Mutating an antibody against EutN

The target is the bacterial ethanolamine utilization protein EutN: MILARVVGNVFCTIKHPALTGCRLLRVAPENGGPELVAVDIVRAGPGDLVIVQNEGNAARQITGREDIPARQVIVGVVDSIHREA

The starting antibody Fv, numbered sequentially along each chain: VH: DVQLQESGPSLVKPSQTLSLTCSVTGDSESVILWSWIRKFPGNRLEYMGYVLSKERIYYNPSLKSRISITRDTSKNQYYLDLNSVTTEDTATYYCANILNMYWGQGTLVTVSA VL: DIVLTQSPATLSVTPGNSVSLSCRASQSVFLVLHWYQQKSHESPRLLIKFAWFLESGIPSRFSGSGSGTDFTLSINSVETEDFGMYFCQQSRLGRATFGGGTKLEIK

Predicted complex (target, then binder):
Amino acid sequence: MILARVVGNVFCTIKHPALTGCRLLRVAPENGGPELVAVDIVRAGPGDLVIVQNEGNAARQITGREDIPARQVIVGVVDSIHREA
Amino acid sequence: DVQLQESGPSLVKPSQTLSLTCSVTGDSESVILWSWIRKFPGNRLEYMGYVLSKERIYYNPSLKSRISITRDTSKNQYYLDLNSVTTEDTATYYCANILNMYWGQGTLVTVSA
Amino acid sequence: DIVLTQSPATLSVTPGNSVSLSCRASQSVFLVLHWYQQKSHESPRLLIKFAWFLESGIPSRFSGSGSGTDFTLSINSVETEDFGMYFCQQSRLGRATFGGGTKLEIK
């Protein structure tokens, strides 16, 4: 798993049948490296710090769909919950 | 694969600090959220908090400022400190990475005079 | 925080019959809802991840359904080994909250 920042959605019309009904987001890994495309199962928004399952075929394991071209999945949104005094 | 093992005292006196260690073995670099969870008598589970980095910590508000979760990356360990315990803190304590669905075996800690 | 409410608190069933357990969230957790079984003195055993995906090694008589706020764990033809506590857990915000549990017991 990695931390990443949501930098946008996929603006290109994705007409691939395997992606019908799926949300895809562009994320920038916090530790650097290239942007990734991840399946959004948490309805993250732009600028959110998210947790991405990037190991194995997470998209197939979580969605149950065998034909998804994306492998990464956003599995959580890091909420900046402050400790209260 | 990741394995989690809790260690620490099984008996703590009221008003003392409960200190537990979680030792992590295996592919720990794939794990980013380091959590403590406890199970009370009566089967209620409480998520105590996590550490992600020094600047990214979550503590359950019910524990207020009594809790500290810290990590030593060089030892592959992370720690729970719970200050000023009472008998209501008697529980089985688990270290866990809930997102990767890894749980330790659990350790029962009894708070008793 | 996100409250998970499980019902019923206790479910009595004769082996061979089917049951459904409910978990409701105070706000949407989308698909980030997991089901665990816990027997006395054991660590939680993952059954269903992400609402409906059966964990490897779990019998196919277990299934999950739902999304958003309303989730169901189903056990088709309950076996004697299935008795114990069941709880749901969400982690949409990176941290977990847990349901109060359903005790499945022999009728």
């Amino acid at each position: 798993m990695i931390l990443a920042r949501v930098v946008g959605n996929v603006f290109c019309t994705i007409k691939h049948p395997a992606l019908t009904g799926c949300r895809l987001l562009r994320v920038a890994p916090e530790n650097g490296g290239p942007e990734l495309v991840a399946v959004d199962i948490v309805r993250a928004g732009p600028g959110d710090l998210v947790i991405v399952q990037n190991e194995g075929n997470a998209a197939r394991q979580i969605t149950g769909r065998e034909d998804i071209p994306a492998r990464q999945v956003i599995v959580g949104v890091v909420d900046s919950i402050h400790r209260e005094a | 694969d990741v394995q989690l093992q809790e260690s620490g005292p099984s008996l703590v006196k009221p008003s003392q600090t409960l200190s537990l260690t979680c030792s992590v073995t295996g592919d720990s670099e794939s794990v980013i959220l380091w959590s403590w969870i406890r199970k009370f008598p009566g089967n209620r589970l409480e998520y105590m908090g996590y550490v992600l980095s020094k600047e990214r910590i979550y503590y359950n508000p019910s524990l207020k400022s009594r809790i500290s979760i810290t990590r030593d990356t060089s030892k592959n360990q992370y720690y729970l400190d719970l200050n000023s315990v009472t008998t209501e803190d008697t529980a089985t304590y688990y270290c866990a990475n809930i997102l990767n669905m890894y749980w330790g075996q659990g350790t029962l800690v009894t708070v008793s005079a | 925080d996100i409250v998970l409410t499980q019902s019923p608190a206790t479910l009595s069933v004769t082996p061979g019959n089917s049951v459904s357990l409910s978990c409701r969230a105070s706000q949407s957790v989308f698909l980030v809802l997991h089901w665990y079984q816990q027997k006395s003195h054991e660590s939680p055993r993952l059954l269903i991840k992400f609402a409906w995906f059966l964990e490897s090694g779990i019998p196919s008589r277990f299934s999950g359904s739902g999304s958003g706020t309303d989730f169901t764990l189903s056990i088709n033809s309950v076996e004697t080994e299935d008795f114990g506590m069941y709880f749901c857990q969400q982690s949409r915000l990176g941290r977990a909250t847990f349901g109060g549990g359903t005790k499945l017991e022999i009728k």

None of these designs has been made or tested, and all structures and binding effects are predictions.

1. Problem: Heavy L52 rests against target L3, and light R95 grazes target D79. What do heavy L52R and light R95I do? Solution: The pair is computed to be highly unfavorable. The variant has no reliable placement, so its contacts cannot be read. A charge beside greasy L3 may be costly, but either mutation could be responsible.

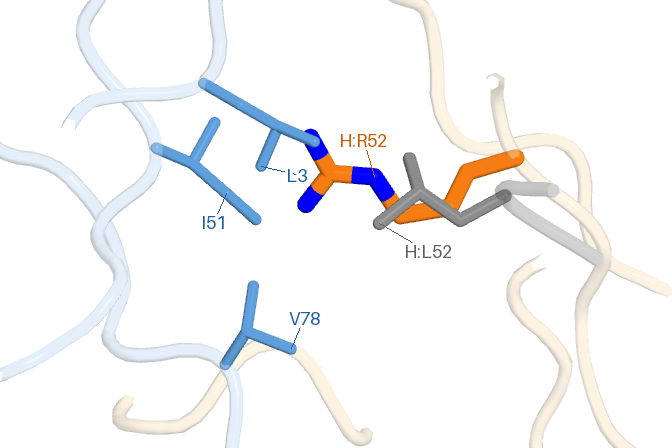
Heavy L52R, laid onto the earlier pose near target L3, I51 and V78, with the old side chain gray, the new one orange and target residues blue. Only one of the repeated predictions is pictured each time, with dashes for its possible hydrogen bonds; the text goes by what most predictions agree on, which may be fewer bonds.

2. Problem: Heavy Y58 has no steady partner, heavy Y59 meets target R83, and light R92 hydrogen-bonds to the backbone of target V42 and V77. How do heavy Y58F, heavy Y59W and light R92Y fare? Solution: A far weaker binder is expected. Its position on the target is again uncertain, leaving the cause open.

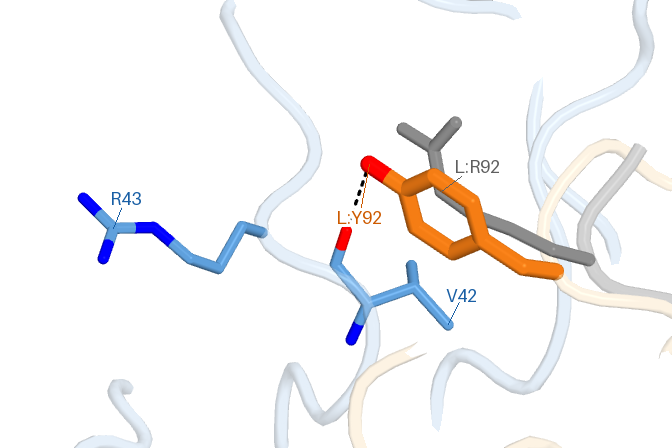
Light R92Y with target V42 and R43.

3. Problem: Heavy L99 contacts target M1 and I51, while light G94 skims target I51 and V77. What follows from heavy L99F and light G94V? Solution: They are predicted to stabilize the complex and are carried forward. F99 extends its reach to target V75 and G76. V94 nestles against target I51, V77 and V78, with a backbone hydrogen bond to V77. Both probably fill space over hydrophobic strands, though their shares cannot be separated.

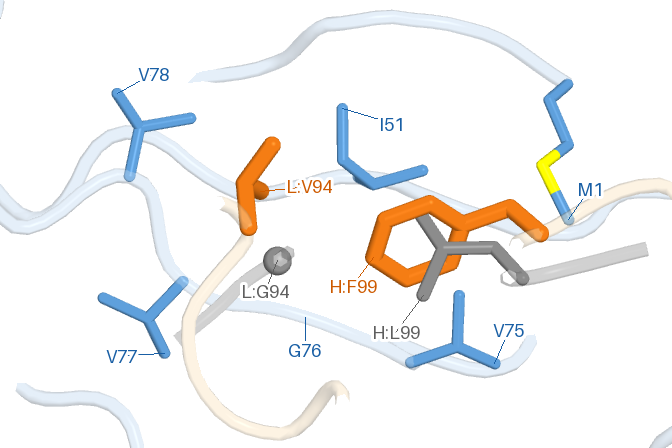
Heavy L99F and light G94V with target M1, I51 and V75 through V78.

4. Problem: Light F50 covers target I41, I62 and V75, and light V94 lies on target I51, V77 and V78. What about light F50I and V94M? Solution: The variant is inferior by the score. Light I50 retains only I41, and M94 stops packing against V77 but keeps the backbone bond. Poorer hydrophobic fit is a plausible cause, despite a new contact between light W52 and target A18.

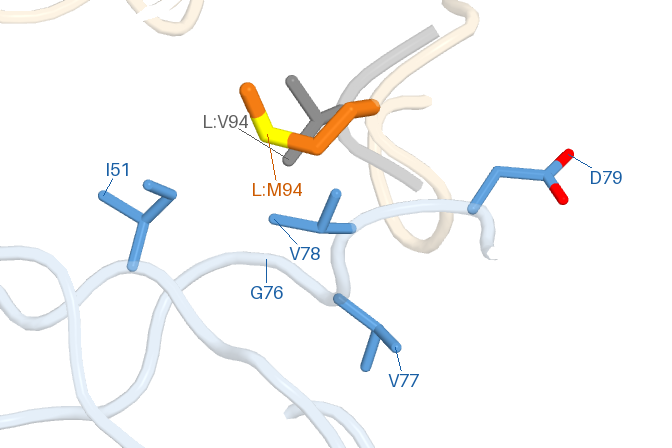
Light V94M with target I51 and G76 through D79.

5. Problem: Heavy S53 has no lasting contact, heavy R56 touches target L3 and L49 and pairs with E30, and light R92 now bonds to the backbone of target V42, R43 and V77. How do heavy S53G, heavy R56A and light R92H compare? Solution: The set is computed to be unfavorable. Neither G53 nor A56 engages the target, and H92 loses the R43 bond. Shortening both arginines probably gives up useful reach.

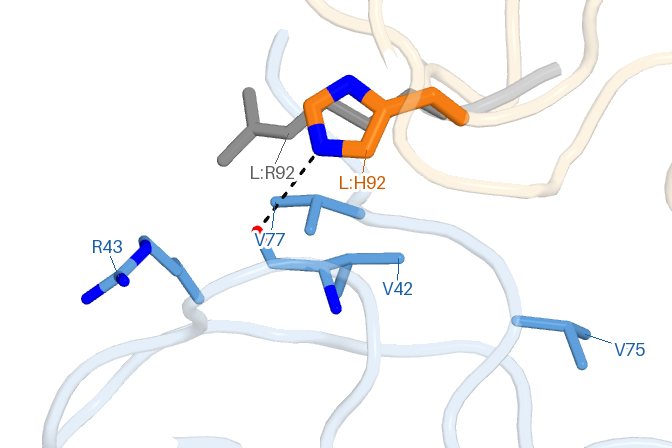
Light R92H with target V42, R43, V75 and V77.

6. Problem: Heavy S53 sits free, light F30 leans on target V42 and R43, and light S91 brushes target V75 and G76. What comes of heavy S53W, light F30Y and light S91K? Solution: They are predicted to destabilize the complex severely. W53 reaches target E30 and N31, Y30 keeps only R43, and light V32 loses target I41. K91 still makes only glancing contact, so it may bring a charge near hydrophobic surface with nothing in return.

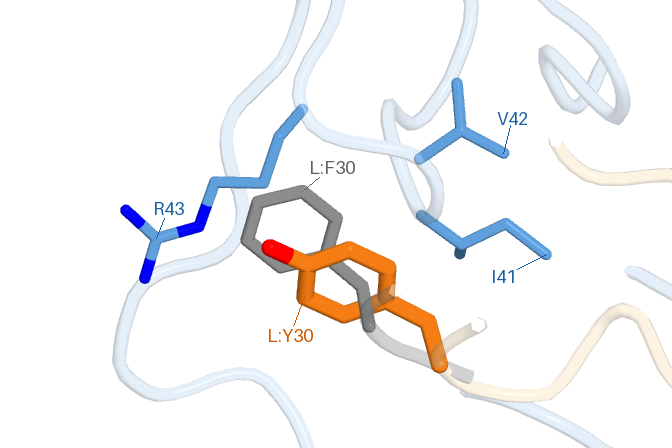
Light F30Y with target I41, V42 and R43.

7. Problem: In the light chain, F30 meets target V42 and R43, L93 grazes target V77 and D79, and V94 lies over target I51, V77 and V78. What do light F30W, L93I and V94I change? Solution: Predicted binding is about the same, so the best design so far stays. W30 keeps the same partners, I93 sits more snugly, and I94 adds target G76. These conservative swaps seem tolerated, but their extra contacts bring no clear gain.

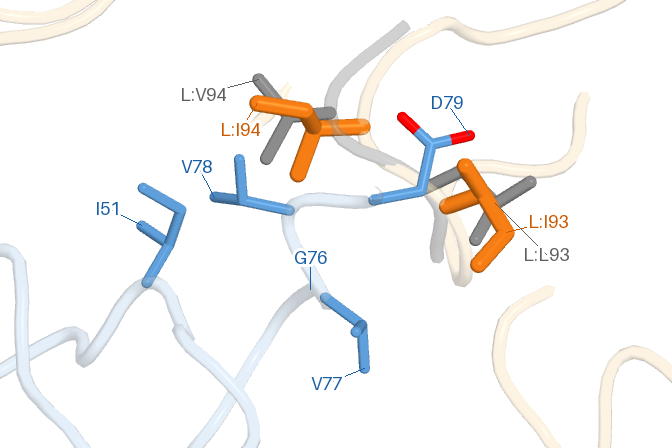
Light V94I and L93I with target I51 and G76 through D79.

8. Problem: Heavy I32 rests on target M1, I2 and L3, and light F50 on target I41, I62 and V75. How do heavy I32M and light F50L perform? Solution: The score hardly moves, and neither is kept. M32 only skims M1, while L50 touches target I41 and E55. New contacts may offset the losses: light L31 takes over target I62, and light K49 forms a salt bridge with target E55.

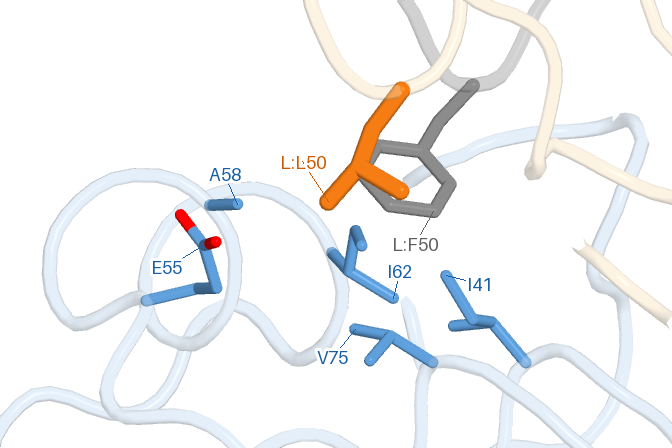
Light F50L with target I41, E55, A58, I62 and V75.

9. Problem: Heavy S53 has no steady partner, and heavy E55 just reaches target R83. What is the effect of heavy S53Q and E55R? Solution: The variant is expected to be a stronger binder and becomes the best design so far. Q53 meets target L3, and R55 makes a backbone hydrogen bond with target A85. Nearby, heavy R56 gains bonds to target H82 and E84, and heavy Y58 contacts target I81. Replacing an acid with a base may help this loop settle near acidic E30 and E84, though Q53 could matter too.

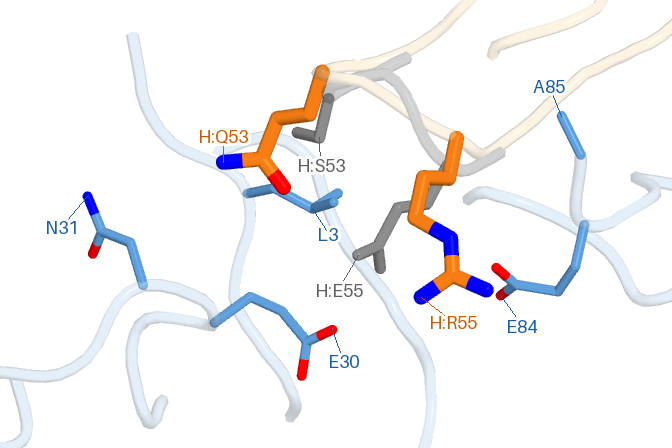
Heavy E55R and S53Q with target L3, E30, N31, E84 and A85.

10. Problem: Heavy I57 bonds backbone to backbone with target R83 and touches A85, while light R95 contacts target I81 and forms a salt bridge with D79. What happens with heavy I57G and light R95H? Solution: The complex is predicted to be destabilized. G57 disengages, and heavy L52, Q53 and R55 each lose a contact. H95 still touches D79 but gives up the salt bridge and I81. Glycine may loosen the loop, and histidine is shorter than arginine and mostly uncharged.

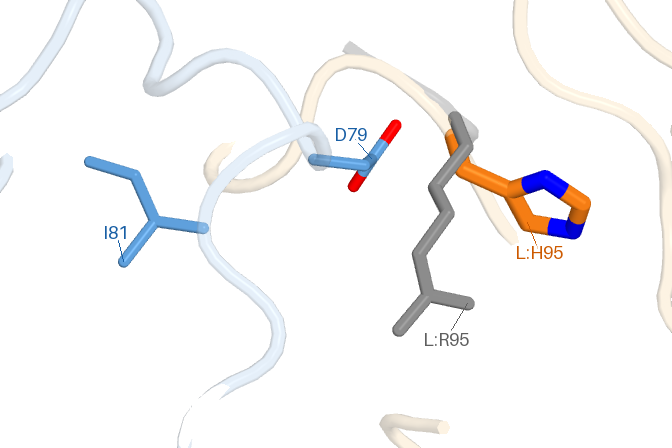
Light R95H with target D79 and I81.

11. Problem: Heavy R55 bonds to target A85, heavy F99 covers target M1, I51, V75 and G76, and light V94 adjoins target I51, V77 and V78. Where do heavy R55E, heavy F99H and light V94G lead? Solution: Together they are computed to be unfavorable. Heavy E55 has no stable contact, H99 loses G76, and G94 keeps only its backbone bond to V77. Two of these reverse earlier mutations, and thinner hydrophobic cover around target I51 likely contributes.

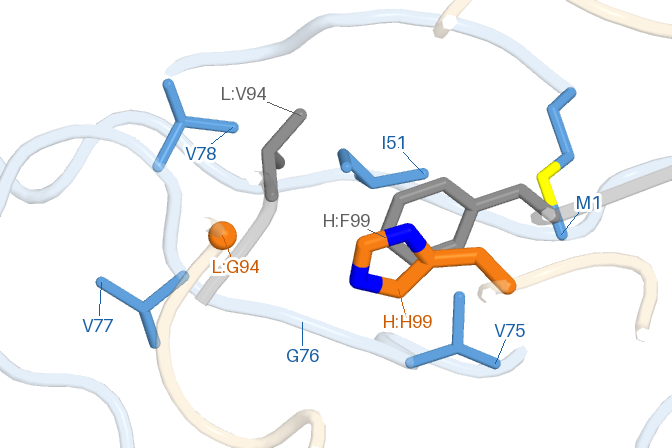
Heavy F99H and light V94G with target M1, I51 and V75 through V78.

12. Problem: Heavy I32 sits against target M1, I2 and L3, light F30 against target V42 and R43, and light L93 lightly against target V77 and D79. What do heavy I32Y, light F30L and light L93A yield? Solution: The result is far inferior by the score. Y32 has no steady contact, L30 keeps both partners, and A93 only skims V77. Light V94 also loses target I51, and light R95 loses target I81. Heavy I32M shed contacts without a net penalty, so the wider disturbance may matter more here.

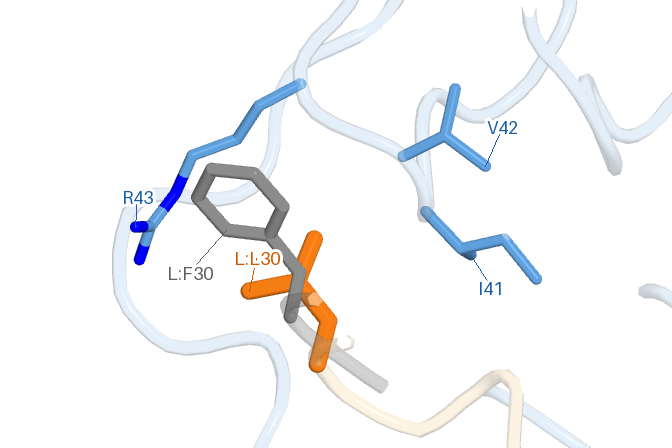
Light F30L with target I41, V42 and R43.

13. Problem: Heavy S30 grazes target M1 and E55, and light R92 bonds to the backbone of target V42, R43 and V77. How do heavy S30V and light R92S turn out? Solution: A weaker binder is expected. V30 remains marginal, and S92 holds only the backbone bond to V77. Serine is probably too short to reach the target loop at V42 and R43.

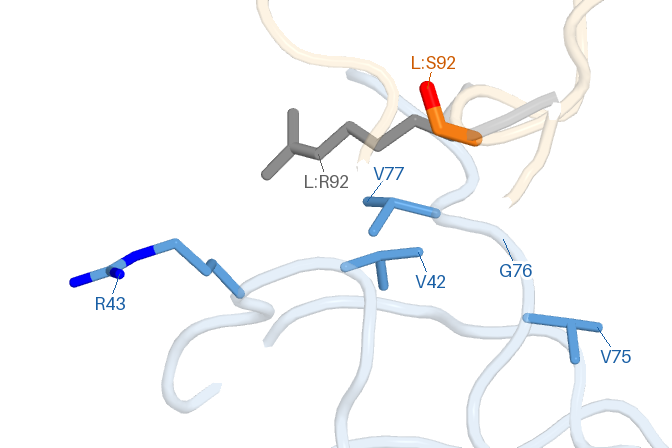
Light R92S with target V42, R43 and V75 through V77.

14. Problem: Heavy F99 contacts target M1, I51, V75 and G76, and light F30 contacts target V42 and R43. What do the hydroxyls of heavy F99Y and light F30Y do? Solution: They are computed to be roughly neutral and are not kept. Y99 retains every partner and Y30 adds target I41, while heavy R56 loses its bonds to target H82 and E84. Both sites appear to accept either ring, so light F30Y alone is unlikely to explain trial 6.

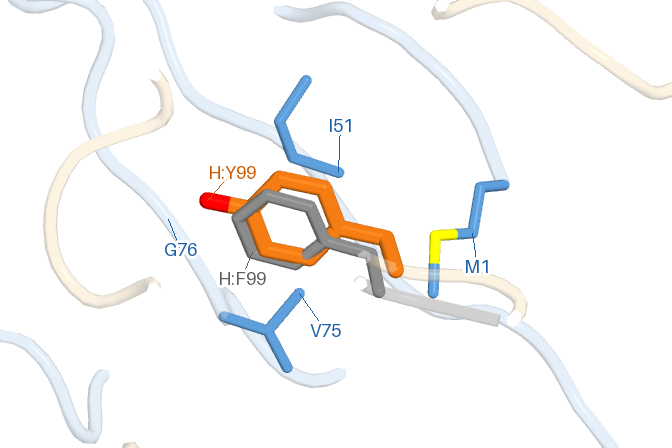
Heavy F99Y with target M1, I51, V75 and G76.

15. Problem: Heavy R56 bonds to target E30, H82 and E84 and touches L49, close to the like-charged target R5, while light F30 meets target V42 and R43. What about heavy R56Y with light F30Y? Solution: Predicted stability is essentially unchanged, and neither is adopted. Y30 keeps both contacts. Y56 lies against target L3 and I81 and hydrogen-bonds to E30, which also gains a salt bridge from heavy R55. Packing and a neighboring charge seem able to stand in for this arginine.

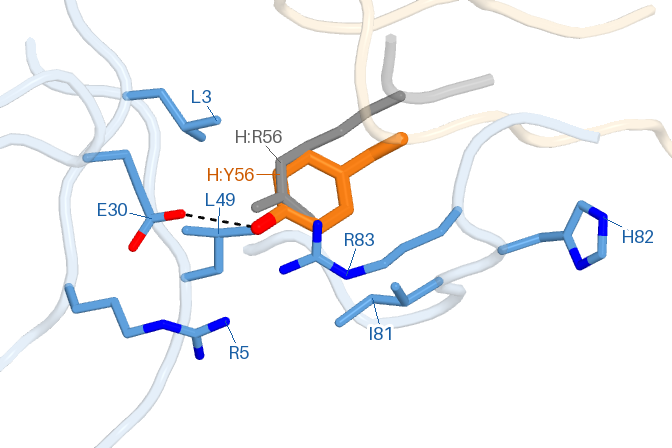
Heavy R56Y with target L3, R5, E30, L49, I81, H82 and R83.

16. Problem: Light F50 covers target I41, I62 and V75, light F53 touches target I62, and light S91 brushes target V75 and G76. How do light F50Y, F53V and S91T fare? Solution: The trio is computed to be favorable and is carried forward. Y50 keeps the same partners, V53 shifts to Q61 on the target's helix, and T91 remains peripheral. Heavy R55 gains a salt bridge with target E30. These modest contact changes do not clearly explain the gain.

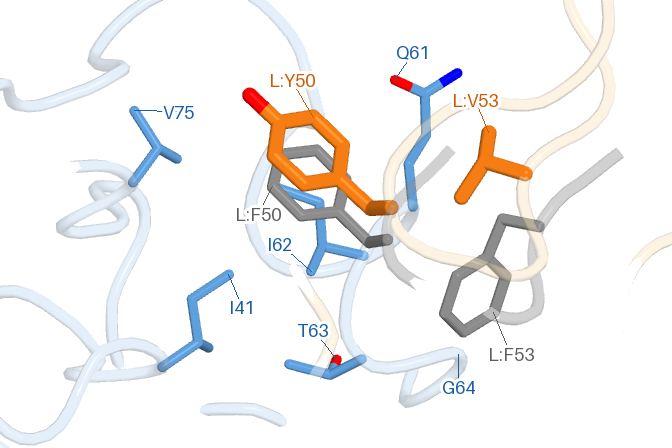
Light F50Y and F53V with target I41, Q61 through G64, and V75.

17. Problem: Heavy R56 bonds to target E30, H82 and E84, heavy N100 skims target M1, and light L93 grazes target V77 and D79. What results from heavy R56M, heavy N100L and light L93R? Solution: Similar binding is expected, so the best design so far stands. M56 contacts target L3, L49, I81 and R83, L100 settles onto M1, and R93 forms a salt bridge with D79. Lost bonds from heavy positions 55 through 57 may cancel these gains.

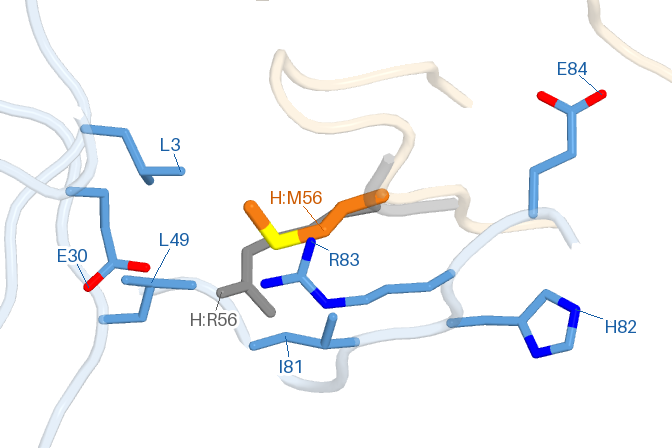
Heavy R56M with target L3, E30, L49 and I81 through E84.

The best design overall comes from trial 16. It carries heavy S53Q, E55R and L99F and light F50Y, F53V, S91T and G94V, and is predicted to bind far better than the start, with a confidently modelled interface.

Its sequence: VH: DVQLQESGPSLVKPSQTLSLTCSVTGDSESVILWSWIRKFPGNRLEYMGYVLQKRRIYYNPSLKSRISITRDTSKNQYYLDLNSVTTEDTATYYCANIFNMYWGQGTLVTVSA VL: DIVLTQSPATLSVTPGNSVSLSCRASQSVFLVLHWYQQKSHESPRLLIKYAWVLESGIPSRFSGSGSGTDFTLSINSVETEDFGMYFCQQTRLVRATFGGGTKLEIK

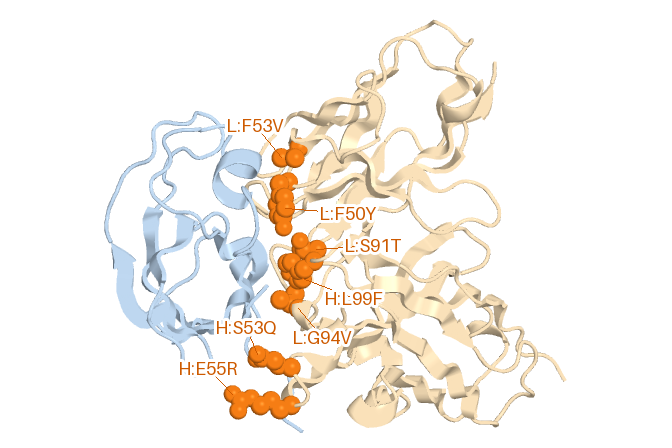
The final complex, with the target pale blue, the binder pale orange and side chains that differ from the start as orange spheres.

The predictions favor hydrophobic cover over target M1, L3, I51 and V75 through V78: phenylalanine or tyrosine at heavy 99, valine or isoleucine at light 94, and aliphatic side chains at heavy 32 and 52. Rings at light 30 and 50 suit the surface around target I41, V42 and I62, although leucine at light 50 is tolerated in one combination.

Around that core, they favor arginine at light 92 for the backbone of target V42 and R43, at light 95 for target D79, and at heavy 55 near target E30. Heavy I57 lies along the target's tail, and heavy 56 seems to need a sizable side chain, whether arginine, tyrosine or methionine.

The predictions disfavor variants that cut heavy 56, heavy 57, light 92 or light 94 down to a small residue, or that introduce a charge at heavy 52 or light 91 or a bulky ring at heavy 32. Every mutation came with others, so these preferences are inferences from combinations.